# Shaping an antibody against the encapsulin protein PF1875

The target is putative type 4B encapsulin shell protein PF1875 from Pyrococcus furiosus: MENNNIMSQVKEIIEAAIKELEDDGFEPDIILAGPIFIRYLPEDVRLKVYEIEELGSDAIIADSKYLGQIKKAAKRISIDPLLQEKEWEKIIEEIPTQE

The starting antibody Fv, our first lead: VH: EVQLVESGAEVKKPGSSVKVSCKASGYTFNYATVHWVRQAPGQGLEWMGGILVYYKAAYYAQKFQGRVTITADESTSTAYMELSSLRSEDTAVYYCARDDYDDGTILSVWGQGTTVTVSS VL: QSALTQPASVSGSLGQSVTISCTGTSSDVGVHIYFSWYQQHPGKAPNLMIYETNRQSGVSNRFSGSKSGNTASLTISGLQAEDEADYYCSSWEFGLVAVFGGGTKLTVL

Backbone model:
């Protein structure tokens, strides 16, 4: 339920990163993702997924033809902002309405 | 000139670990992926794993998962491969190699190789 | 990860041509496999010769590569004595995960 909402937002972040790379002339085909990121990865992602422990809540969307040129041909994204926003929303909802 | 210079030969006992270094020069170190490939005496080449240096993201051949650790130190432009729980069949020449970040070719530059001998 | 099959040895006479095959198993639809070829003389590190079908800088135009499905081929024309070496193919799933063939010893007669 909450994971489905985060998955939808993660899908949008992935699609935006793909579009940015395509606008730069690349053809992204892989996502290198940390284990926390993978928990929220939409099932319909059409990029080849590789799990990288060191990435944690981050992922790297890349054009595999240019992996050595990773600064240009890849985008690093993170779900940390979404997870922290979700935790903040829970805290706000628990604050009593004040008189 | 792009160069990869590896550390010197090692003689190790079974059960110990070895850490081979690969010092890069002549290019921007974190722009290229560095790989490790080994070759046992009289045998073929065997890929062990690689590292996307910019992201410090290492990945491994399944055979070596859990025994090998690949790292990089950007301040010294040096990649490392550490192999643990050594056995006699780990006796090999260990090569580092990098991809070409201008045209994306794979293993375009190789180190000279480091001989690791595992014997009791 | 796919296994790669190469012949253990091939031979040819000076001035002739030889072709070394490298065959992997079938790959899934949408999986990008990149092939490369390396030459290794005794006691030396391997050298990249062909990436996909592209000859690397400094490699003689007597070397050519082709690719069809899960098979890559290295052709060496006008054989010379210095071509006597071991030749390895490798396949790279999306440029990350690699397998090497067992190697082919080329003998120049």
């Amino acid at each position: 339920m909450e994971n489905n909402n985060i998955m939808s937002q993660v899908k949008e972040i992935i699609e935006a990163a793909i579009k940015e790379l395509e606008d730069d002339g690349f053809e992204p085909d892989i996502i290198l993702a940390g284990p926390i990121f993978i928990r929220y990865l939409p099932e319909d992602v059409r990029l080849k997924v590789y799990e990288i422990e060191e990435l944690g809540s981050d992922a790297i969307i890349a054009d595999s033809k240019y992996l050595g040129q990773i600064k240009k041909a890849a985008k690093r994204i993170s779900i940390d902002p979404l997870l922290q926003e979700k935790e903040w929303e829970k805290i706000i909802e628990e604050i009593p309405t004040q008189e | 000139e792009v160069q990869l210079v590896e550390s010197g030969a090692e003689v190790k006992k079974p059960g110990s670990s070895v850490k081979v270094s690969c010092k890069a020069s002549g290019y921007t170190f974190n722009y290229a992926t560095v790989h490790w490939v080994r070759q046992a005496p009289g045998q073929g080449l065997e890929w062990m794993g690689g590292i996307l240096v910019y992201y410090k993201a290492a990945y491994y051949a399944q055979k070596f998962q859990g025994r090998v650790t690949i790292t990089a130190d950007e301040s010294t432009s040096t990649a490392y491969m550490e192999l643990s729980s050594l056995r006699s069949e780990d006796t090999a020449v260990y090569y580092c190699a990098r991809d070409d970040y201008d045209d994306g070719t794979i293993l375009s530059v190789w180190g000279q190789g480091t001989t690791v001998t595992v014997s009791s | 990860q796919s296994a790669l099959t190469q012949p253990a040895s091939v031979s040819g006479s000076l001035g002739q041509s030889v072709t070394i095959s490298c065959t992997g198993t079938s790959s899934d639809v949408g999986v990008h496999i990149y092939f490369s070829w390396y030459q290794q003389h005794p006691g030396k590190a391997p050298n990249l010769m062909i990436y996909e079908t592209n000859r690397q800088s400094g490699v003689s135009n007597r070397f050519s590569g082709s690719k069809s499905g899960n098979t890559a081929s290295l052709t060496i024309s006008g054989l010379q004595a210095e071509d006597e070496a071991d030749y390895y193919c490798s396949s790279w799933e999306f440029g990350l995960v690699a397998v090497f063939g067992g190697g082919t010893k080329l003998t120049v007669l």

The site combines nonpolar target residues, including Ile30, Tyr50, Ile52, Ile60, Leu67 and Ile70, with charged ones such as Asp29, Lys48, Lys71 and Arg76. It spans strands, helices and a loop running from Ser64 to Gln69.

Residues are numbered sequentially along each chain, without an antibody numbering scheme. All structures and binding outcomes here are computed, and none has been measured.

## 1. Heavy-chain Y54M

Heavy-chain Tyr54, in CDR-H2, rests against the target's Lys71. What happens when flexible methionine replaces the ring?

Prediction: The candidate ranks lower and is dropped. Met54 still meets Lys71, but heavy-chain Tyr55 loses its packing with target Ile70 and Arg76, despite gains elsewhere. The ring may help position its neighbour.

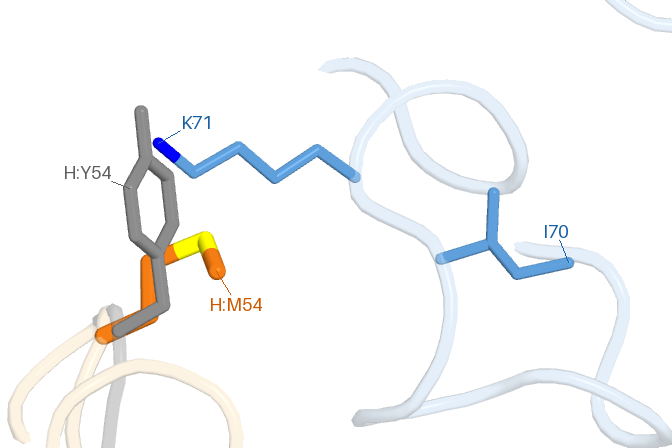
Heavy-chain Y54M, with the old side chain gray, the new one orange, and target Ile70 and Lys71 blue. Throughout, dashed lines are the polar contacts of just the one model drawn; only those that persist from model to model count as bonds in the text.

## 2. Heavy-chain Y31T + heavy-chain Y101L + light-chain E93I

Tyr31 in CDR-H1 touches target Lys71. Tyr101 in CDR-H3 lies against target Gly68 and Gln69, hydrogen-bonding to the latter through its backbone, while Glu93 in CDR-L3 hydrogen-bonds to target Tyr50. How does replacing all three play out?

Prediction: Predicted affinity is far lower, and the lead stays. No reliable binding pose emerges, so neither the contacts nor this combination can single out a cause.

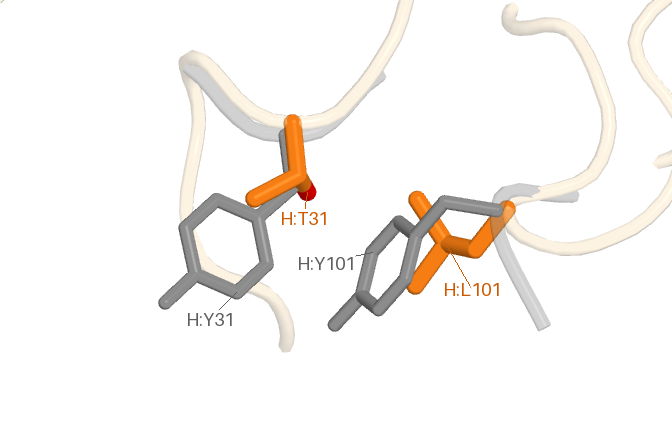
Heavy-chain Y31T + Y101L, with the old binder overlaid on the new pose and no target residue near enough to draw.

## 3. Light-chain E93M

What if only light-chain Glu93 changes, trading the carboxylate that bonds to target Tyr50 for a nonpolar methionine?

Prediction: This candidate is predicted to bind far more weakly and is discarded. Its pose is again uncertain. Both nonpolar replacements accompany a steep fall, suggesting that the polar contact with Tyr50 helps anchor the antibody.

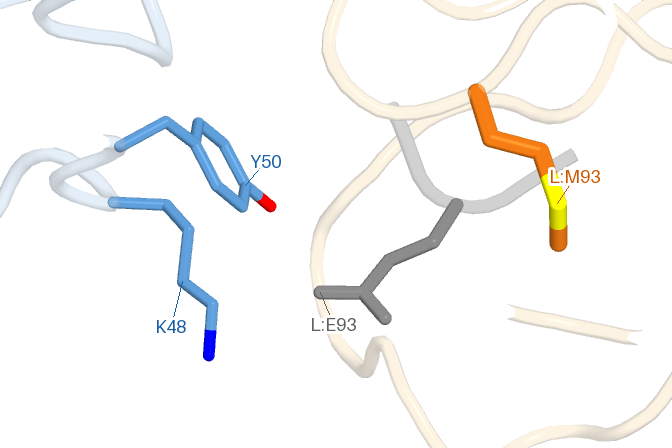
Light-chain E93M with target Lys48 and Tyr50.

## 4. Light-chain F94Y

Light-chain Phe94, in CDR-L3, nestles among target Asp29, Ile30, Lys48, Tyr50 and Ser64. What does adding a hydroxyl do?

Prediction: The rank is about the same, so phenylalanine stays. Tyr94 touches the same residues, which suggests that the shared aromatic ring does the work.

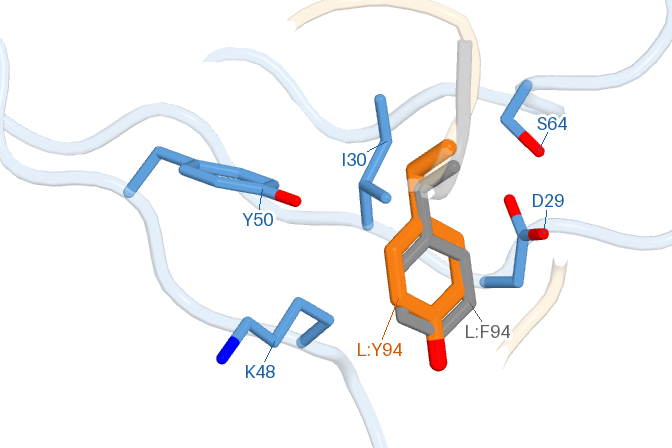
Light-chain F94Y among target Asp29, Ile30, Lys48, Tyr50 and Ser64.

## 5. Heavy-chain T33I

Heavy-chain Thr33, in CDR-H1, only grazes target Leu67. How does isoleucine compare?

Prediction: The candidate is predicted to bind more tightly and becomes the current lead. Ile33 now packs against Leu67. It keeps threonine's branched shape but is larger and lacks the hydroxyl, probably a better match for leucine's hydrocarbon surface.

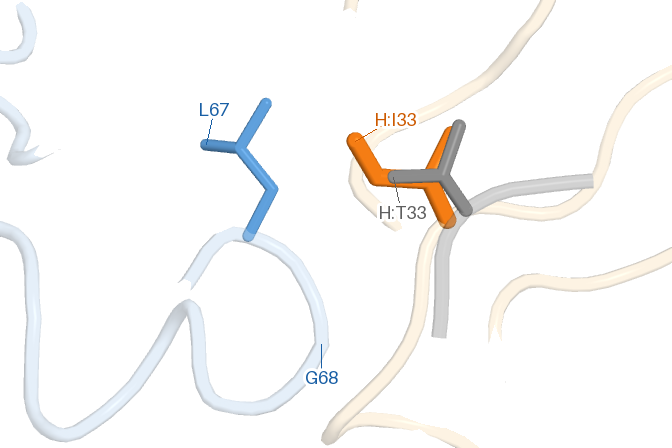
Heavy-chain T33I beside target Leu67 and Gly68.

## 6. Heavy-chain D102L

Heavy-chain Asp102, in CDR-H3, brushes target Gln69. What follows from exchanging its charge for leucine?

Prediction: Predicted affinity hardly moves, and the mutation is left behind. Leu102 makes no lasting target contact, so it seems to lack a nonpolar partner.

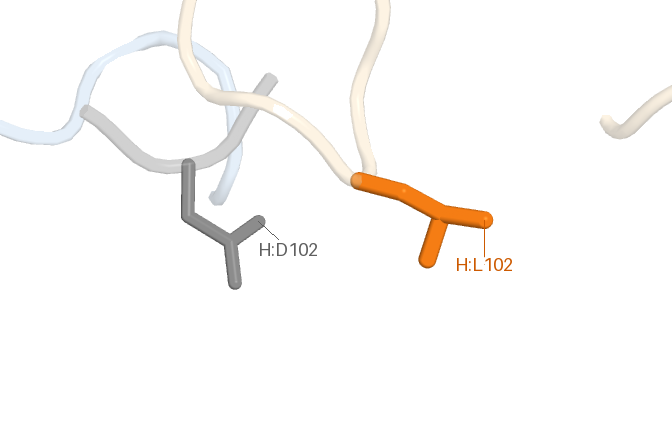
Heavy-chain D102L, with the old binder overlaid on the new pose and no target residue in drawing range.

## 7. Heavy-chain Y31W + heavy-chain Y55Q + light-chain V97W

Tyr31 leans on target Lys71, and Val97 in CDR-L3 on target Tyr50. Tyr55 in CDR-H2 covers target Ile60, Ile70, Ala74 and Arg76, with a backbone hydrogen bond to Arg76. What comes of redistributing the aromatic bulk?

Prediction: The candidate ranks about level with the current lead, which stays. Trp31 meets target Gln69 and Ile70, and Trp97 reaches Leu32 as well as Tyr50. Gln55 retains only the Ile60 contact and the backbone bond. Gains and losses may cancel.

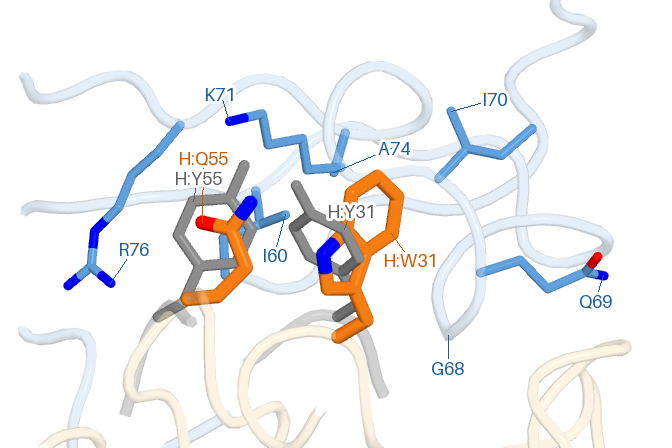
Heavy-chain Y55Q + Y31W with target Ile60, Gly68 through Lys71, Ala74 and Arg76.

## 8. Heavy-chain T105S

Heavy-chain Thr105, in CDR-H3, has no stable contact with the target. Does removing its methyl group matter?

Prediction: The two designs are roughly equal by the score, so threonine remains. Ser105 also stays clear of the target, and contacts gained elsewhere bring no evident advantage.

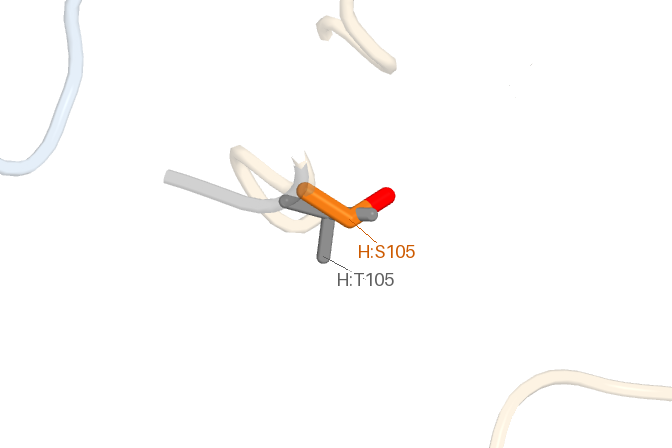
Heavy-chain T105S, with no target residue close enough to show.

## 9. Heavy-chain Y59W

Heavy-chain Tyr59, in CDR-H2, sits against target Ile52. How does a larger ring system fare?

Prediction: The rank is essentially unchanged, as is the lead. Trp59 touches the same isoleucine, so its extra surface apparently adds little.

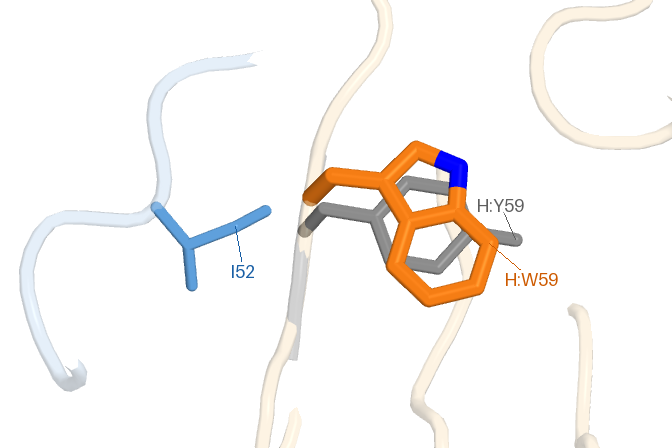
Heavy-chain Y59W next to target Ile52.

## 10. Heavy-chain A57W

Heavy-chain Ala57, in CDR-H2, contacts target Ile52 and Leu55. What happens when this small residue becomes tryptophan?

Prediction: Predicted affinity is similar, and alanine is kept. Trp57 lies against target Tyr50 and Ile52, and the pose shifts. The antibody appears to accommodate the bulk by exchanging some contacts for others.

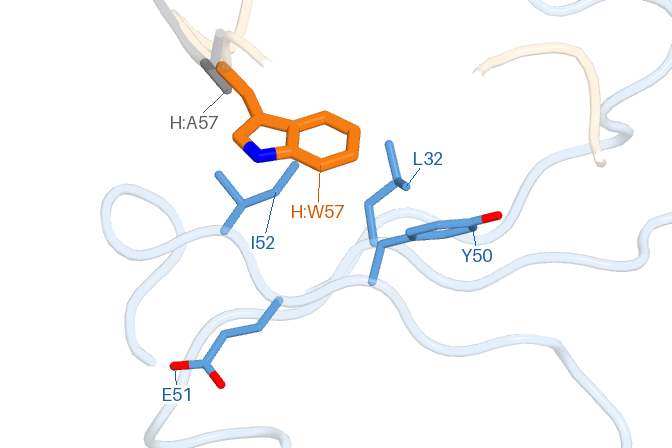
Heavy-chain A57W near target Leu32, Tyr50, Glu51 and Ile52, with the old binder overlaid on the new pose.

## 11. Light-chain V97I

Light-chain Val97 touches target Tyr50. What is the effect of one more carbon?

Prediction: The candidate ranks much like the current lead and is not adopted. Ile97 keeps the Tyr50 contact, which either branched side chain seems able to supply.

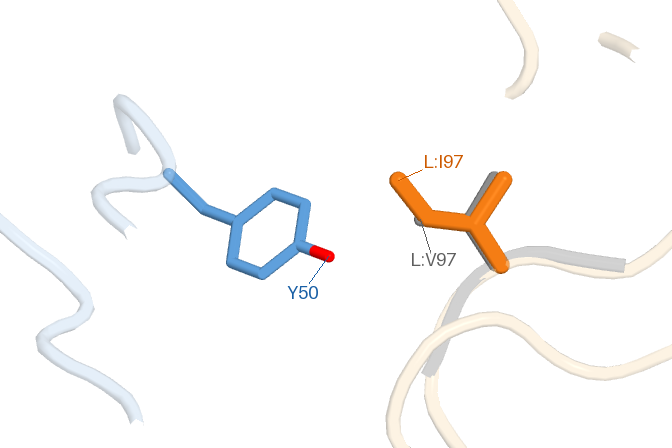
Light-chain V97I beside target Tyr50.

## 12. Light-chain G95L

Light-chain Gly95, in CDR-L3, scarcely reaches target Leu67. What does giving it a side chain do?

Prediction: Little changes by the score, so glycine stays. Leu95 packs against target Lys65, while heavy-chain CDR-H2 loses interactions with target Ile52, Leu55 and Arg76, possibly offsetting that gain.

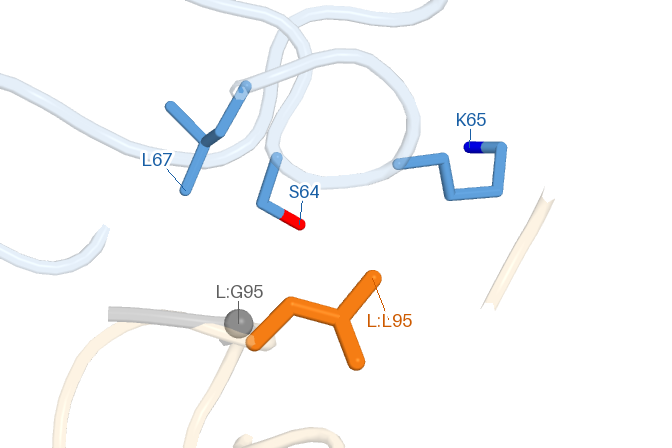
Light-chain G95L with target Ser64, Lys65 and Leu67.

## 13. Heavy-chain L52I + light-chain H32K + light-chain F94Y

Leu52 in CDR-H2 contacts target Leu32 and Ile70, and His32 in CDR-L1 hydrogen-bonds to target Asp29. Phe94 occupies its niche around target Ile30 and Tyr50. How do these mutations fare together?

Prediction: The candidate is slightly superior by the score and becomes the current lead. Light-chain Lys32 packs against Asp29 and forms a salt bridge with it. Heavy-chain Ile52 keeps only the Ile70 contact, and Tyr94 preserves the ring's partners. The charge pair is a plausible cause, since F94Y alone was neutral earlier, but no candidate isolates it.

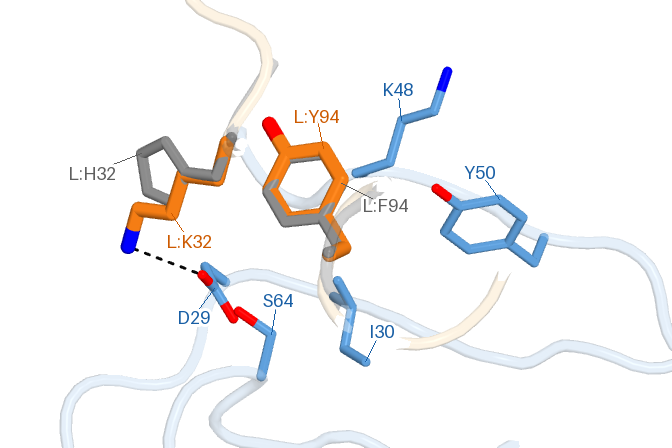
Light-chain F94Y + H32K with target Asp29, Ile30, Lys48, Tyr50 and Ser64.

## 14. Heavy-chain Y31D

In the current lead, heavy-chain Tyr31 both packs against target Lys71 and hydrogen-bonds to it. What if a short acidic side chain takes its place?

Prediction: Predicted affinity is higher, and the mutation is kept. Asp31 forms a salt bridge with Lys71, and heavy-chain Asn30 gains a hydrogen bond to the same lysine. Complementing the charge probably outweighs losing the ring.

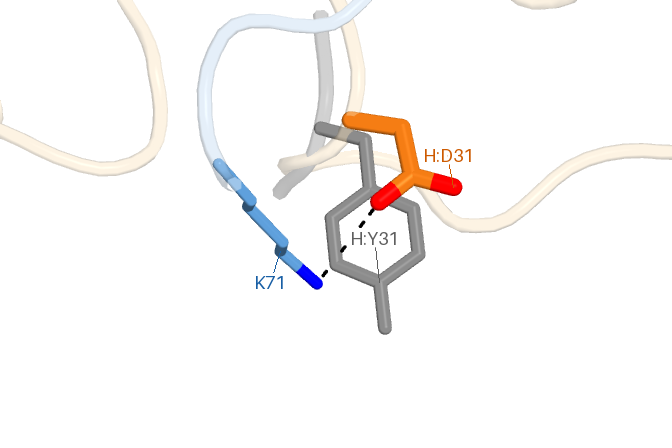
Heavy-chain Y31D beside target Lys71.

## The resulting design

The best design carries heavy-chain Y31D + T33I + L52I and light-chain H32K + F94Y. It ranks far higher than the start, and its interface is modelled with confidence.

Its sequence: VH: EVQLVESGAEVKKPGSSVKVSCKASGYTFNDAIVHWVRQAPGQGLEWMGGIIVYYKAAYYAQKFQGRVTITADESTSTAYMELSSLRSEDTAVYYCARDDYDDGTILSVWGQGTTVTVSS VL: QSALTQPASVSGSLGQSVTISCTGTSSDVGVKIYFSWYQQHPGKAPNLMIYETNRQSGVSNRFSGSKSGNTASLTISGLQAEDEADYYCSSWEYGLVAVFGGGTKLTVL

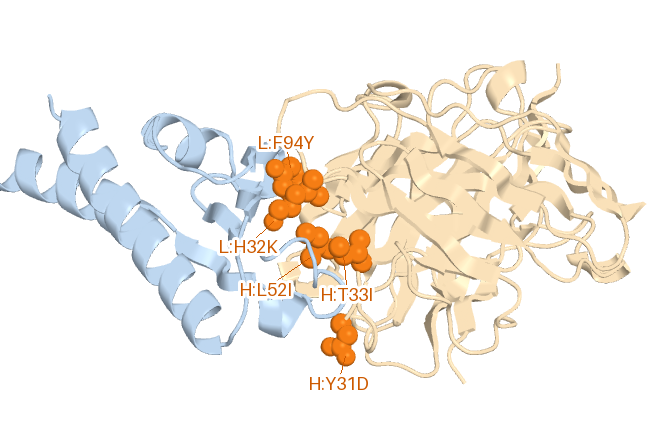
The whole final complex, with the target pale blue, the binder pale orange and side chains that differ from the start as orange spheres.

## What this target wants

The predictions favor nonpolar packing supported by complementary charges. An acid at heavy-chain 31 suits target Lys71, and isoleucine at heavy-chain 33 suits target Leu67. Less certainly, lysine at light-chain 32 suits target Asp29.

They also favor keeping light-chain Glu93 for its bond to target Tyr50, and heavy-chain Tyr54 against target Lys71. Either phenylalanine or tyrosine serves at light-chain 94. Heavy-chain Ile52, Tyr55 and Tyr59 and light-chain Leu96 supply further packing, while light-chain Tyr34 hydrogen-bonds to target Ser64.

The changes to avoid are nonpolar residues at light-chain 93 and methionine at heavy-chain 54. Extra bulk at heavy-chain 57 or 59, or light-chain 95 or 97, brings no predicted benefit.